# Designing a minibinder against an EVE domain

The target is an EVE domain-containing protein, and the sequence used here may be just one domain of it.

Target sequence: MAQYWLFKSEPTTFSIDNLIKSPRQTTCWEGVRNYQARNFMKFMNVGDLGFFYHSNTDPPAIVGIIKVVKAAYPDSFAFDSRSRYFDPRSAPDSPRWFLVDVQFVKKFPQALYLDQLRAIKGLEKMELLRKGSRLSIQPVHPEEWQRVLDFVQKNTKPSSTQK

Its binding site combines a helical stretch bearing aromatic and basic side chains with nearby strands and loops. The binder is a helical protein of 89 residues.

Starting design: MSSVVDEILRDIEEALREKPDVTEEDRRAFEEFKRELSKYSPEERYKYLRIALFAAPSEEAAERVRKELPEDLRKVLYSFAELYRKLYG

Folding the sequences together gives this model.
Amino acid sequence: MAQYWLFKSEPTTFSIDNLIKSPRQTTCWEGVRNYQARNFMKFMNVGDLGFFYHSNTDPPAIVGIIKVVKAAYPDSFAFDSRSRYFDPRSAPDSPRWFLVDVQFVKKFPQALYLDQLRAIKGLEKMELLRKGSRLSIQPVHPEEWQRVLDFVQKNTKPSSTQK
Amino acid sequence: MSSVVDEILRDIEEALREKPDVTEEDRRAFEEFKRELSKYSPEERYKYLRIALFAAPSEEAAERVRKELPEDLRKVLYSFAELYRKLYG
């Protein structure tokens, strides 16, 4: 059974459009330095799906879907003293931090804004919507995943002329 | 699959040794959770640890997922989640 995730990224740092323009529409998901988020990454399998969420922007939104194409492996940026992601306590034989690789799947025709998400019935307990949630990698329950997709499909034109 | 579970449990053991504000109650919470988890198959341990970590961000998160755990793990879930937040929150 596929697992579902949500990945936060600031669009001024790395947007879904940057991912689309990347080689093979694929990137390593760098910069994770929270242990809870890291541990979620360790549970990811190749083929797992995730929402791409544009955070720290006005308005924040889920903008599309990505797929895990490489499971968790040591974050070599943590070993490089020239990297902004350097961590001197991480070593190749005892890595603290990990990467996954993700690939573009789709961009929503219309971004699904945070305020719209809060109005969807059945998402009240979604971690993204919890007050004080700061997790940049978080799980999405299968029912929550489906409710978001149902909302996106209902608000996607132009299928209204045929049933 | 058991290797991910073992890695996470080992990381928690290391964090318990490194953090100066860890109490005997904290260590006991971890040992009780680890003992209850050990009663399950490798596949079940993977699933239940995943759920327990999904519970960790808050009491609200724990309420949300607690029914997905067997009763013996439910009994130790909140103390484990509180410890995990203390170590990693």

No experiment stands behind the structures or binding outcomes here; all are computed predictions.

At the start, binder helices 1 and 3 meet around target Phe43, helix 4 reaches target Lys125 and Glu144, and helix 5 lies against target Tyr35, Gln36 and Asn39. Every mutation is in the binder, and each variant is built on and compared with the current lead, the best design so far.

## The aromatic patch and its surroundings

Should we worry that Y46W with R64L might wreck binding? Binder Tyr46, in helix 3, rests on target Phe43 and hydrogen-bonds to its backbone. Binder Arg64, in helix 4, touches target Lys125 and forms a salt bridge with Glu144.

Yes, binding is predicted to worsen greatly, and both mutations are dropped. The variant has no reliable placement on the target. Tryptophan lacks tyrosine's hydroxyl and leucine cannot form a salt bridge, so either change could be responsible.

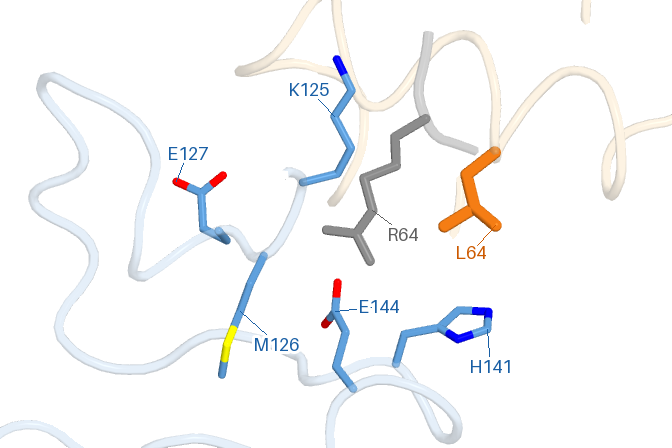
R64L, with the variant laid onto the earlier design's pose, is shown near Lys125, His141 and Glu144, with the old side chain gray, the new one orange and target residues blue. Here and below, any dashes link polar atoms that lie close in one sampled model; the text follows the consensus of the predictions, so the two can differ.

Does E18N make the binder stick better? Binder Glu18, in helix 1, makes no lasting contact with the target.

No, predicted binding stays roughly where it was, and the starting design remains the current lead. Asparagine finds no regular partner either, which probably explains why losing the charge matters so little.

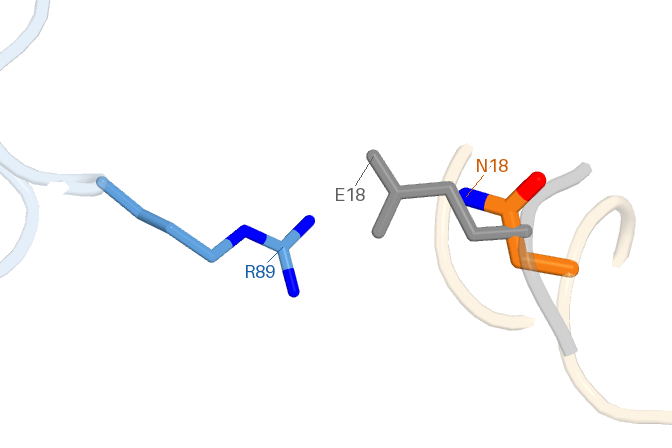
E18N is shown with target Arg89.

Is R50L a gain-of-affinity substitution? Binder Arg50, in helix 3, hydrogen-bonds to target Gln3 and lies against Phe43.

Yes, predicted affinity improves, and this variant becomes the current lead. Leu50 packs against both target Phe40 and Phe43, while binder Tyr46 picks up a hydrogen bond to Gln3. A compact hydrocarbon plausibly suits these rings better than a charged group that is costly to bury. The gain comes even though binder Phe54 loses target Trp5 and Phe40, and binder Pro57 loses target Leu135.

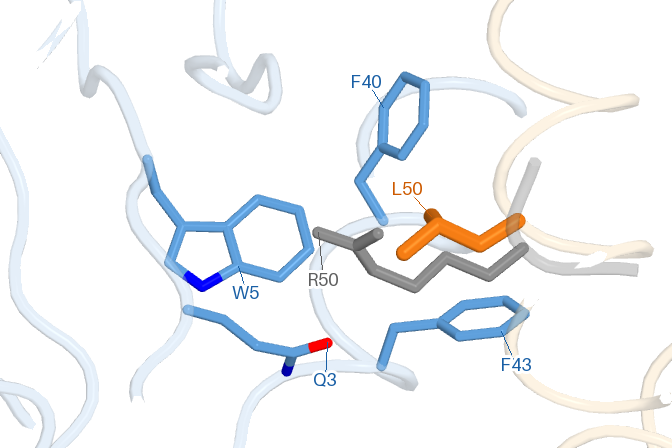
R50L is shown among target Gln3, Trp5, Phe40 and Phe43.

Is there reason to fear R64Y? In the current lead, binder Arg64 touches target Lys125 and sits near the like charge of Arg130.

No, it seems to leave predicted binding alone, and it is not kept. Tyr64 lies against target Lys125, His141 and Glu144 and hydrogen-bonds to Glu144, while binder Pro57 regains target Leu135. These added contacts bring no clear benefit here.

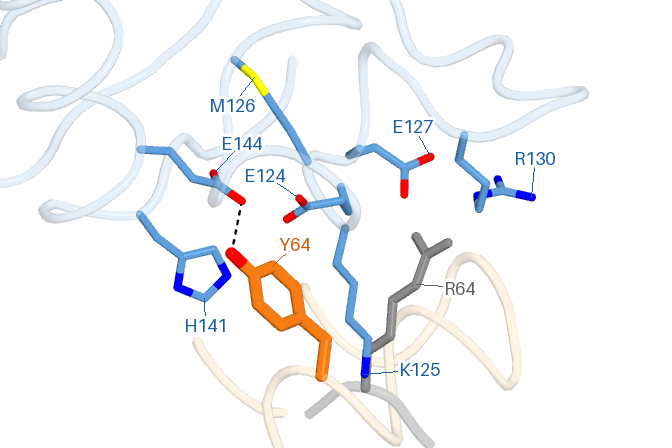
R64Y is shown with target Lys125, Arg130, His141 and Glu144.

## Helix 3 and the binder's C-terminus

Do L49R and Y88R together tighten the binder's hold? Binder Leu49, in helix 3, contacts target Phe43, and binder Tyr88, in helix 5, contacts target Tyr35.

No, predicted binding is much worse, and both are discarded. The model cannot settle on a bound arrangement. Each mutation puts a positive charge against an aromatic ring, on a face that already carries target Arg38 and Lys42. That may be unfavorable, though the two effects cannot be separated.

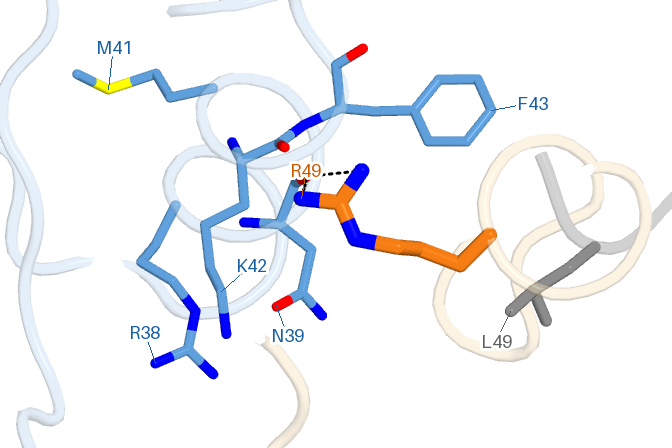
L49R is shown beside target Arg38, Asn39, Lys42 and Phe43.

Does A56L raise affinity? Binder Ala56, in helix 3, only grazes target Gln36.

No, it sharply reduces predicted affinity and is not adopted. Leu56 makes no consistent target contact, and binder Tyr46 loses its hydrogen bond to target Gln3. The position may have room only for a small side chain, with extra bulk disturbing how the helices sit.

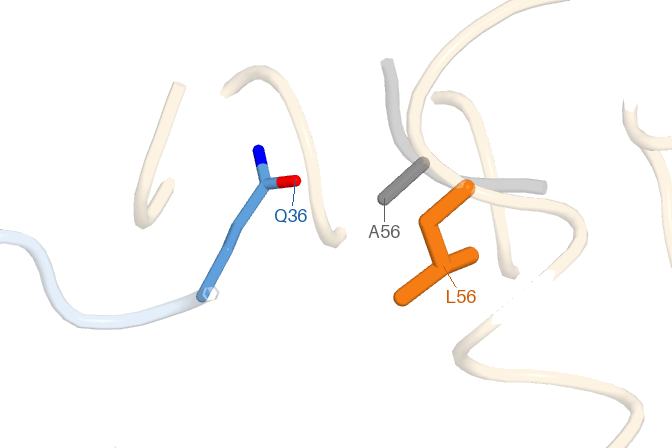
A56L is shown next to target Gln36.

Might Y88F damage binding? Binder Tyr88 rests its ring on target Tyr35.

No, binding is expected to stay about the same, and the current lead stands. Phe88 keeps the contact with Tyr35, suggesting that the hydroxyl contributes little.

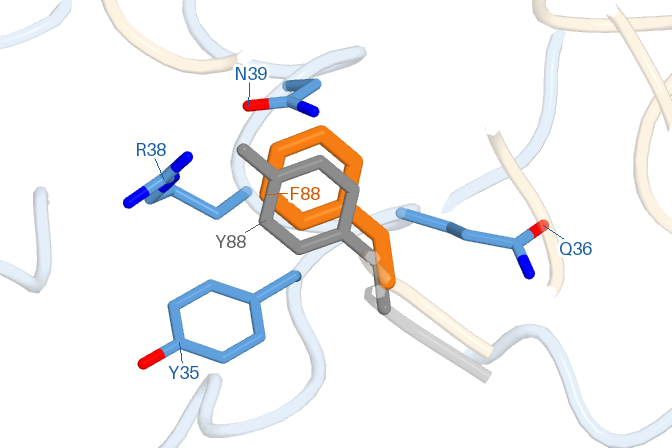
Y88F is shown with target Tyr35, Gln36, Arg38 and Asn39.

Would A56V with Y88E help the binder stick? Binder Ala56 just brushes target Gln36, and binder Tyr88 leans on target Tyr35.

No, the pair makes predicted binding far worse and is set aside. Val56 now packs against Gln36. Glu88 touches Tyr35 and Gln36 and hydrogen-bonds to their backbones and to target Asn34, while the bond from binder Tyr46 to target Gln3 disappears. More hydrogen bonding at position 88 thus guarantees nothing. Crowding at 56 would fit the leucine result, but losing the ring at 88 may also matter.

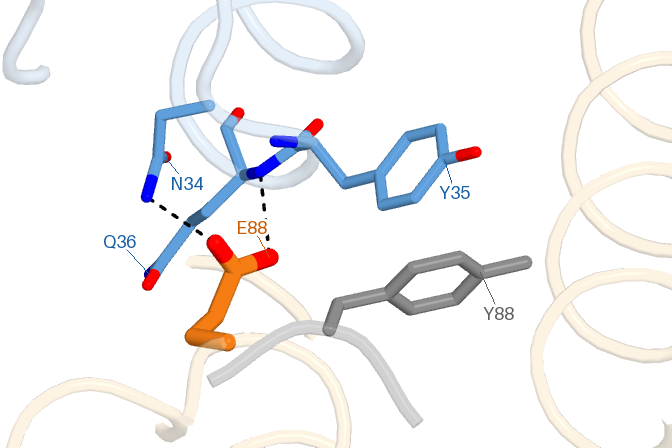
Y88E is shown with target Asn34, Tyr35 and Gln36.

Is L50M an affinity gain? Binder Leu50 sits against target Phe40 and Phe43.

No, computed affinity falls, so leucine stays. Met50 touches target Gln3 and Phe43 but misses Phe40, which binder Phe54 now contacts, and binder Tyr46 loses its bond to Gln3. Like arginine, methionine is long and flexible and reaches toward Gln3. Leucine's branched shape appears to fit the rings better, so hydrophobicity alone is probably not enough.

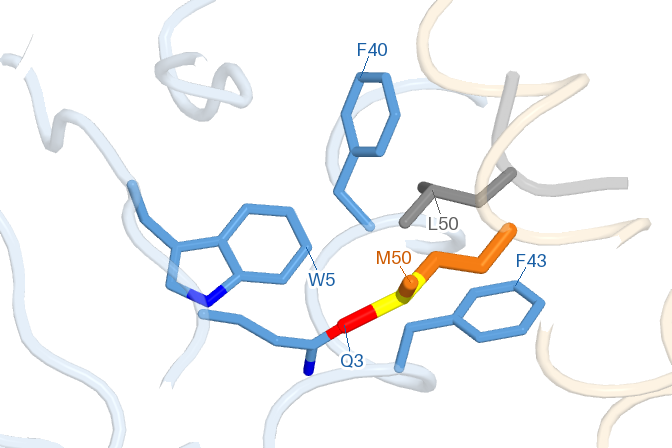
L50M is shown among target Gln3, Trp5, Phe40 and Phe43.

Should L49P with L50F concern us? Both binder leucines contact target Phe43, and Leu50 also reaches Phe40.

Yes, binding is predicted to deteriorate severely, and neither is kept. No dependable complex emerges. Proline lacks the backbone NH that a helix needs, and phenylalanine may be too bulky at 50; either could upset this part of helix 3.

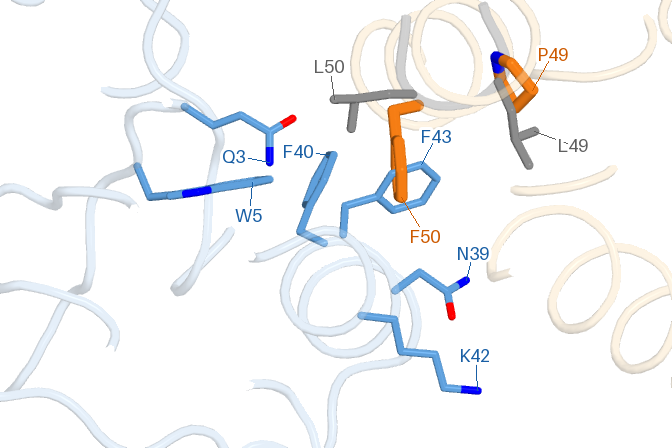
L50F and L49P, with the variant laid onto the earlier design's pose, are shown near target Trp5, Phe40 and Phe43.

## Around target Phe43 and Pro139

Does the binder stick better with E7P and F54Y? Binder Glu7, in helix 1, forms a salt bridge with target Lys42. Binder Phe54, in helix 3, lies against target Pro139.

No, modelled binding is far worse, and the current lead is unchanged. Pro7 has no stable target contact, although binder Asp11 now pairs with Lys42, and Tyr54 still touches Pro139. A proline that removes a charge and strains a helix is a natural suspect, but the tyrosine is never tried alone.

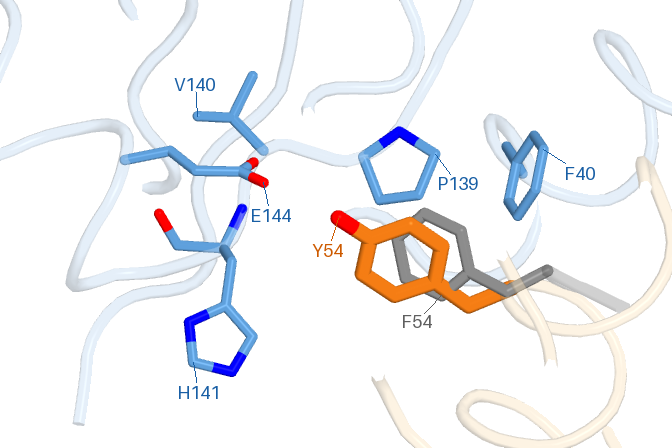
F54Y is shown with target Phe40, Pro139, His141 and Glu144.

Does Y46R bring a gain in affinity? Binder Tyr46 packs against target Gln3 and Phe43, hydrogen-bonding to Gln3 and to the Phe43 backbone.

No, predicted affinity is essentially unchanged, and tyrosine is retained. Arg46 preserves both interactions with Phe43 and hydrogen-bonds to target Asn45 in place of Gln3. Binder Phe54 and Pro57 regain target Phe40 and Leu135, respectively. A long hydrogen-bond donor seems able to stand in here, and losing the Gln3 bond need not be costly in itself.

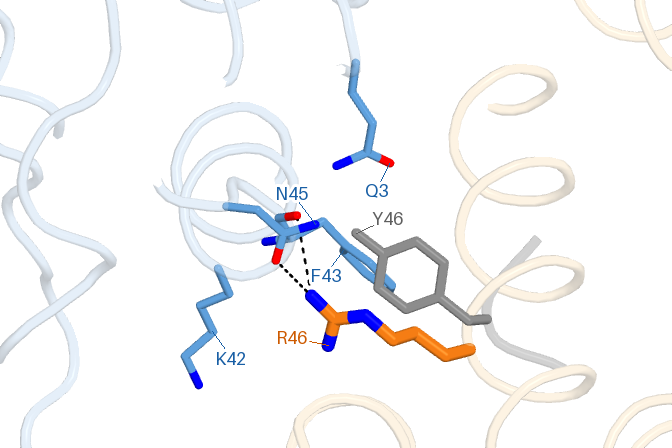
Y46R is shown with target Gln3, Lys42, Phe43 and Asn45.

Could L50M with Y88F spoil binding? Binder Leu50 contacts target Phe40 and Phe43, and binder Tyr88 contacts target Tyr35.

Yes, binding is predicted to worsen greatly, and the pair is dropped. Met50 again trades Phe40 for target Gln3, binder Tyr46 loses its Gln3 bond, and Phe88 stays on Tyr35. Binder Phe54 gains target Trp5 and Phe40, and the backbone of binder Pro57 bonds to target Arg130. The single mutations point to methionine as the liability, but the contacts do not explain why the pair fares worse still.

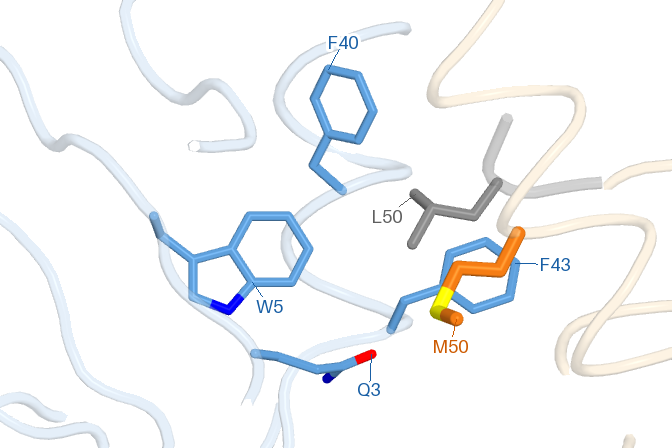
L50M is shown with target Gln3, Trp5, Phe40 and Phe43.

Do Y46D and Y88L improve the binder's grip? Binder Tyr46 packs and hydrogen-bonds with target Gln3 and Phe43, while binder Tyr88 rests on target Tyr35.

No, they make predicted binding much worse, and neither is carried forward. Asp46 scarcely reaches Phe43, and Leu88 touches target Gln36 instead of Tyr35. Aspartate is short and cannot donate a hydrogen bond as tyrosine and arginine do, while leucine lacks a ring. Both losses may contribute.

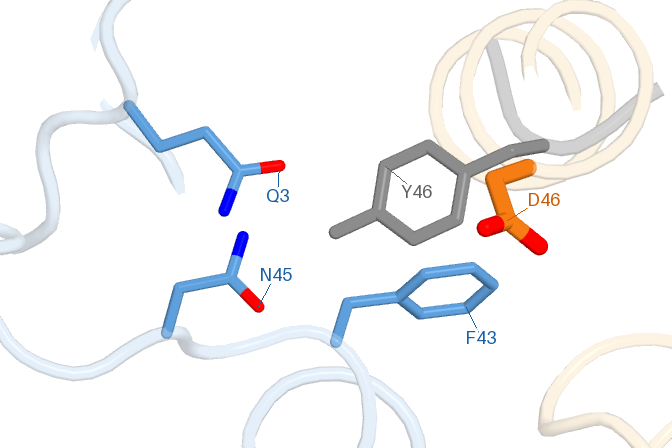
Y46D is shown with target Gln3, Phe43 and Asn45.

Is F54E with Y88F a gain-of-affinity combination? Binder Phe54 touches target Pro139, and binder Tyr88 touches target Tyr35.

Yes, predicted affinity improves, and both mutations enter the current lead. Glu54 packs against target Phe40 and Pro139 and hydrogen-bonds to His141, while Phe88 keeps Tyr35. Target Lys42 also gains a contact from binder Ile8 and a salt bridge from binder Asp11. Since Y88F alone makes little difference on the same lead, F54E is the likely source of the gain. Glutamate's hydrocarbon stem can still pack while its tip finds a polar partner.

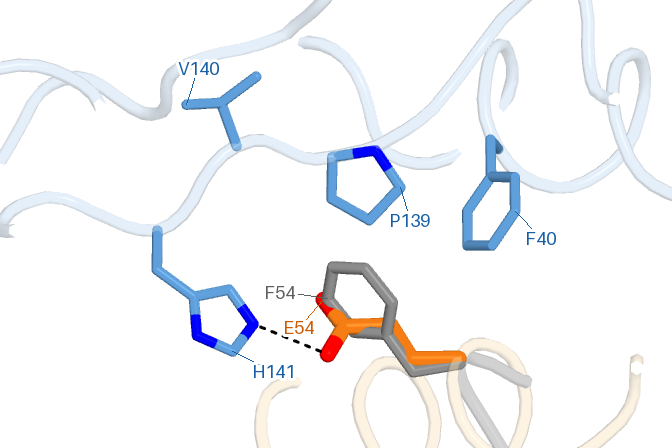
F54E is shown with target Phe40, Pro139, Val140 and His141.

Should we be uneasy about I8V with L50R? Binder Ile8, in helix 1, contacts target Asn39, Lys42 and Phe43. Binder Leu50 now nestles against target Trp5, Phe40 and Phe43.

Yes, binding is predicted to weaken, and the current lead stays. The smaller Val8 keeps only Phe43. Arg50 touches Trp5 and Phe43 and both packs and hydrogen-bonds with target Gln3, but gives up Phe40. This agrees with the earlier preference for leucine, although valine may share the cost.

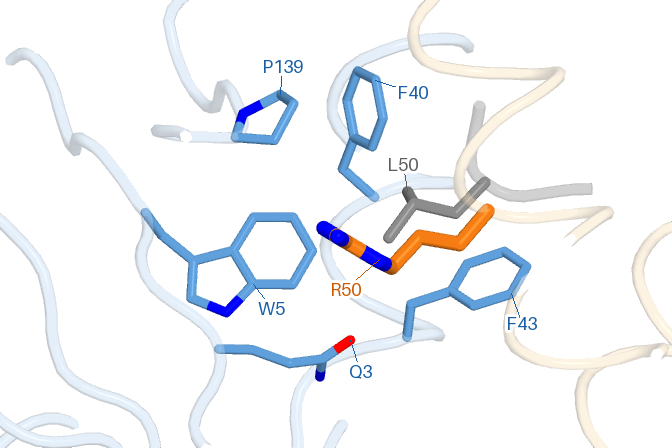
L50R is shown among target Gln3, Trp5, Phe40, Phe43 and Pro139.

## The edge near target Glu127 and Arg130

Do P57L and R64Y make the binder stick better? Binder Pro57, at the end of helix 3, only skims target Gln36, Glu127, Arg130 and Leu135. Binder Arg64 touches target Lys125.

Yes, predicted binding improves, and this variant becomes the current lead. Leu57 packs against target Phe40 and Glu127. Tyr64 lies against target Lys125, His141 and Glu144, hydrogen-bonding to Glu144. Binder Glu54 adds packing against His141 but leaves Phe40, and binder Ile8 leaves target Lys42. Leucine may fill space that proline leaves open. However, R64Y made little difference only on an earlier lead, so the gain could come from either mutation or from both.

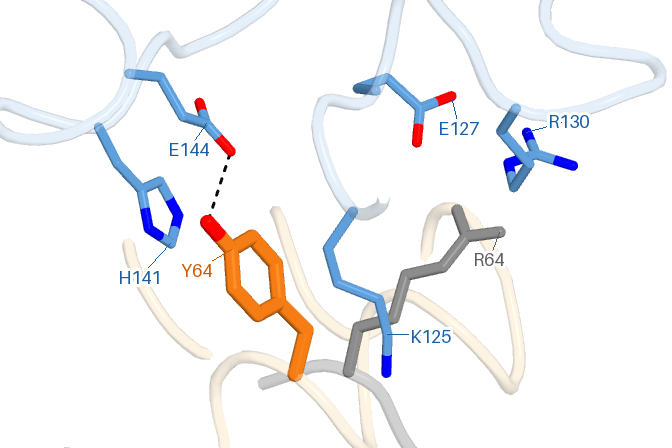
R64Y is shown with target Lys125, Glu127, Arg130, His141 and Glu144.

Does L57Q with S58D increase affinity? Binder Leu57 contacts target Phe40 and Glu127. Binder Ser58, in the following loop, touches and hydrogen-bonds to target Arg130.

No, predicted affinity drops steeply, and both are rejected. The variant has no trustworthy bound position. Glutamine may suit Phe40 poorly, and aspartate, though it could pair with Arg130, brings negative charge toward Glu127. Their separate effects are unknown.

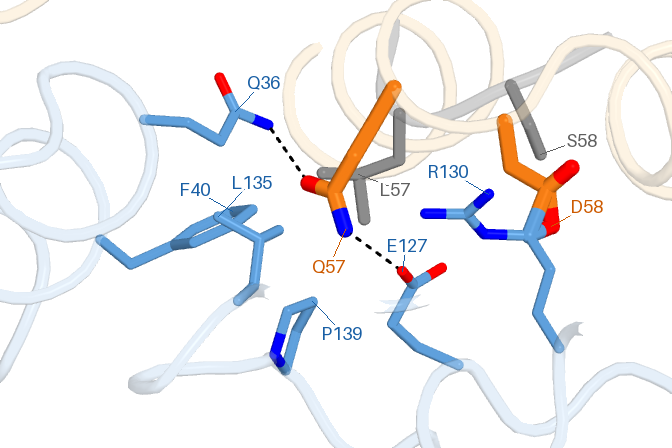
L57Q and S58D are shown with target Gln36, Phe40, Glu127, Arg130 and Leu135.

## The whole interface

The best design overall carries R50L, F54E, P57L, R64Y and Y88F. It is predicted to bind far better than the starting design, and its interface is modelled with confidence.

Final design: MSSVVDEILRDIEEALREKPDVTEEDRRAFEEFKRELSKYSPEERYKYLLIALEAALSEEAAEYVRKELPEDLRKVLYSFAELYRKLFG

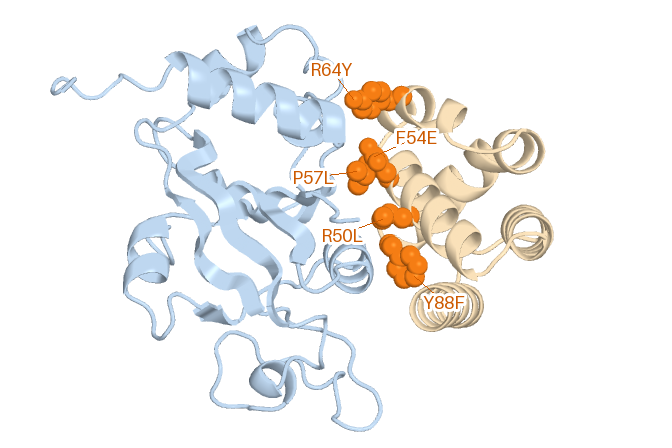
The final complex is shown with the target pale blue, the binder pale orange and the side chains that differ from the start as orange spheres.

The predictions favor a nonpolar center over target Trp5, Phe40 and Phe43, covered by binder leucines at 49, 50, 53 and 57. The evidence is clearest at 50, where leucine outperforms both arginine and methionine. Binder position 46 appears to need a long side chain, tyrosine or arginine, that rests on Phe43 and donates a hydrogen bond to its backbone.

Around that center, the predictions favor polar partners, especially binder Glu54 for target His141. The best design also pairs binder Glu7 and Asp11 with target Lys42 and Arg38, Ser58 with target Arg130, Tyr64 with target Glu144, and Tyr84 with target Asn39, although their individual value is less certain. At binder position 88, either tyrosine or phenylalanine serves against target Tyr35.

The predictions argue against enlarging binder Ala56. More tentatively, because these changes come only in pairs, they also disfavor new prolines within the helices, polar replacements for binder Leu49 or Leu57, a short acid at 46, and loss of the ring at 88.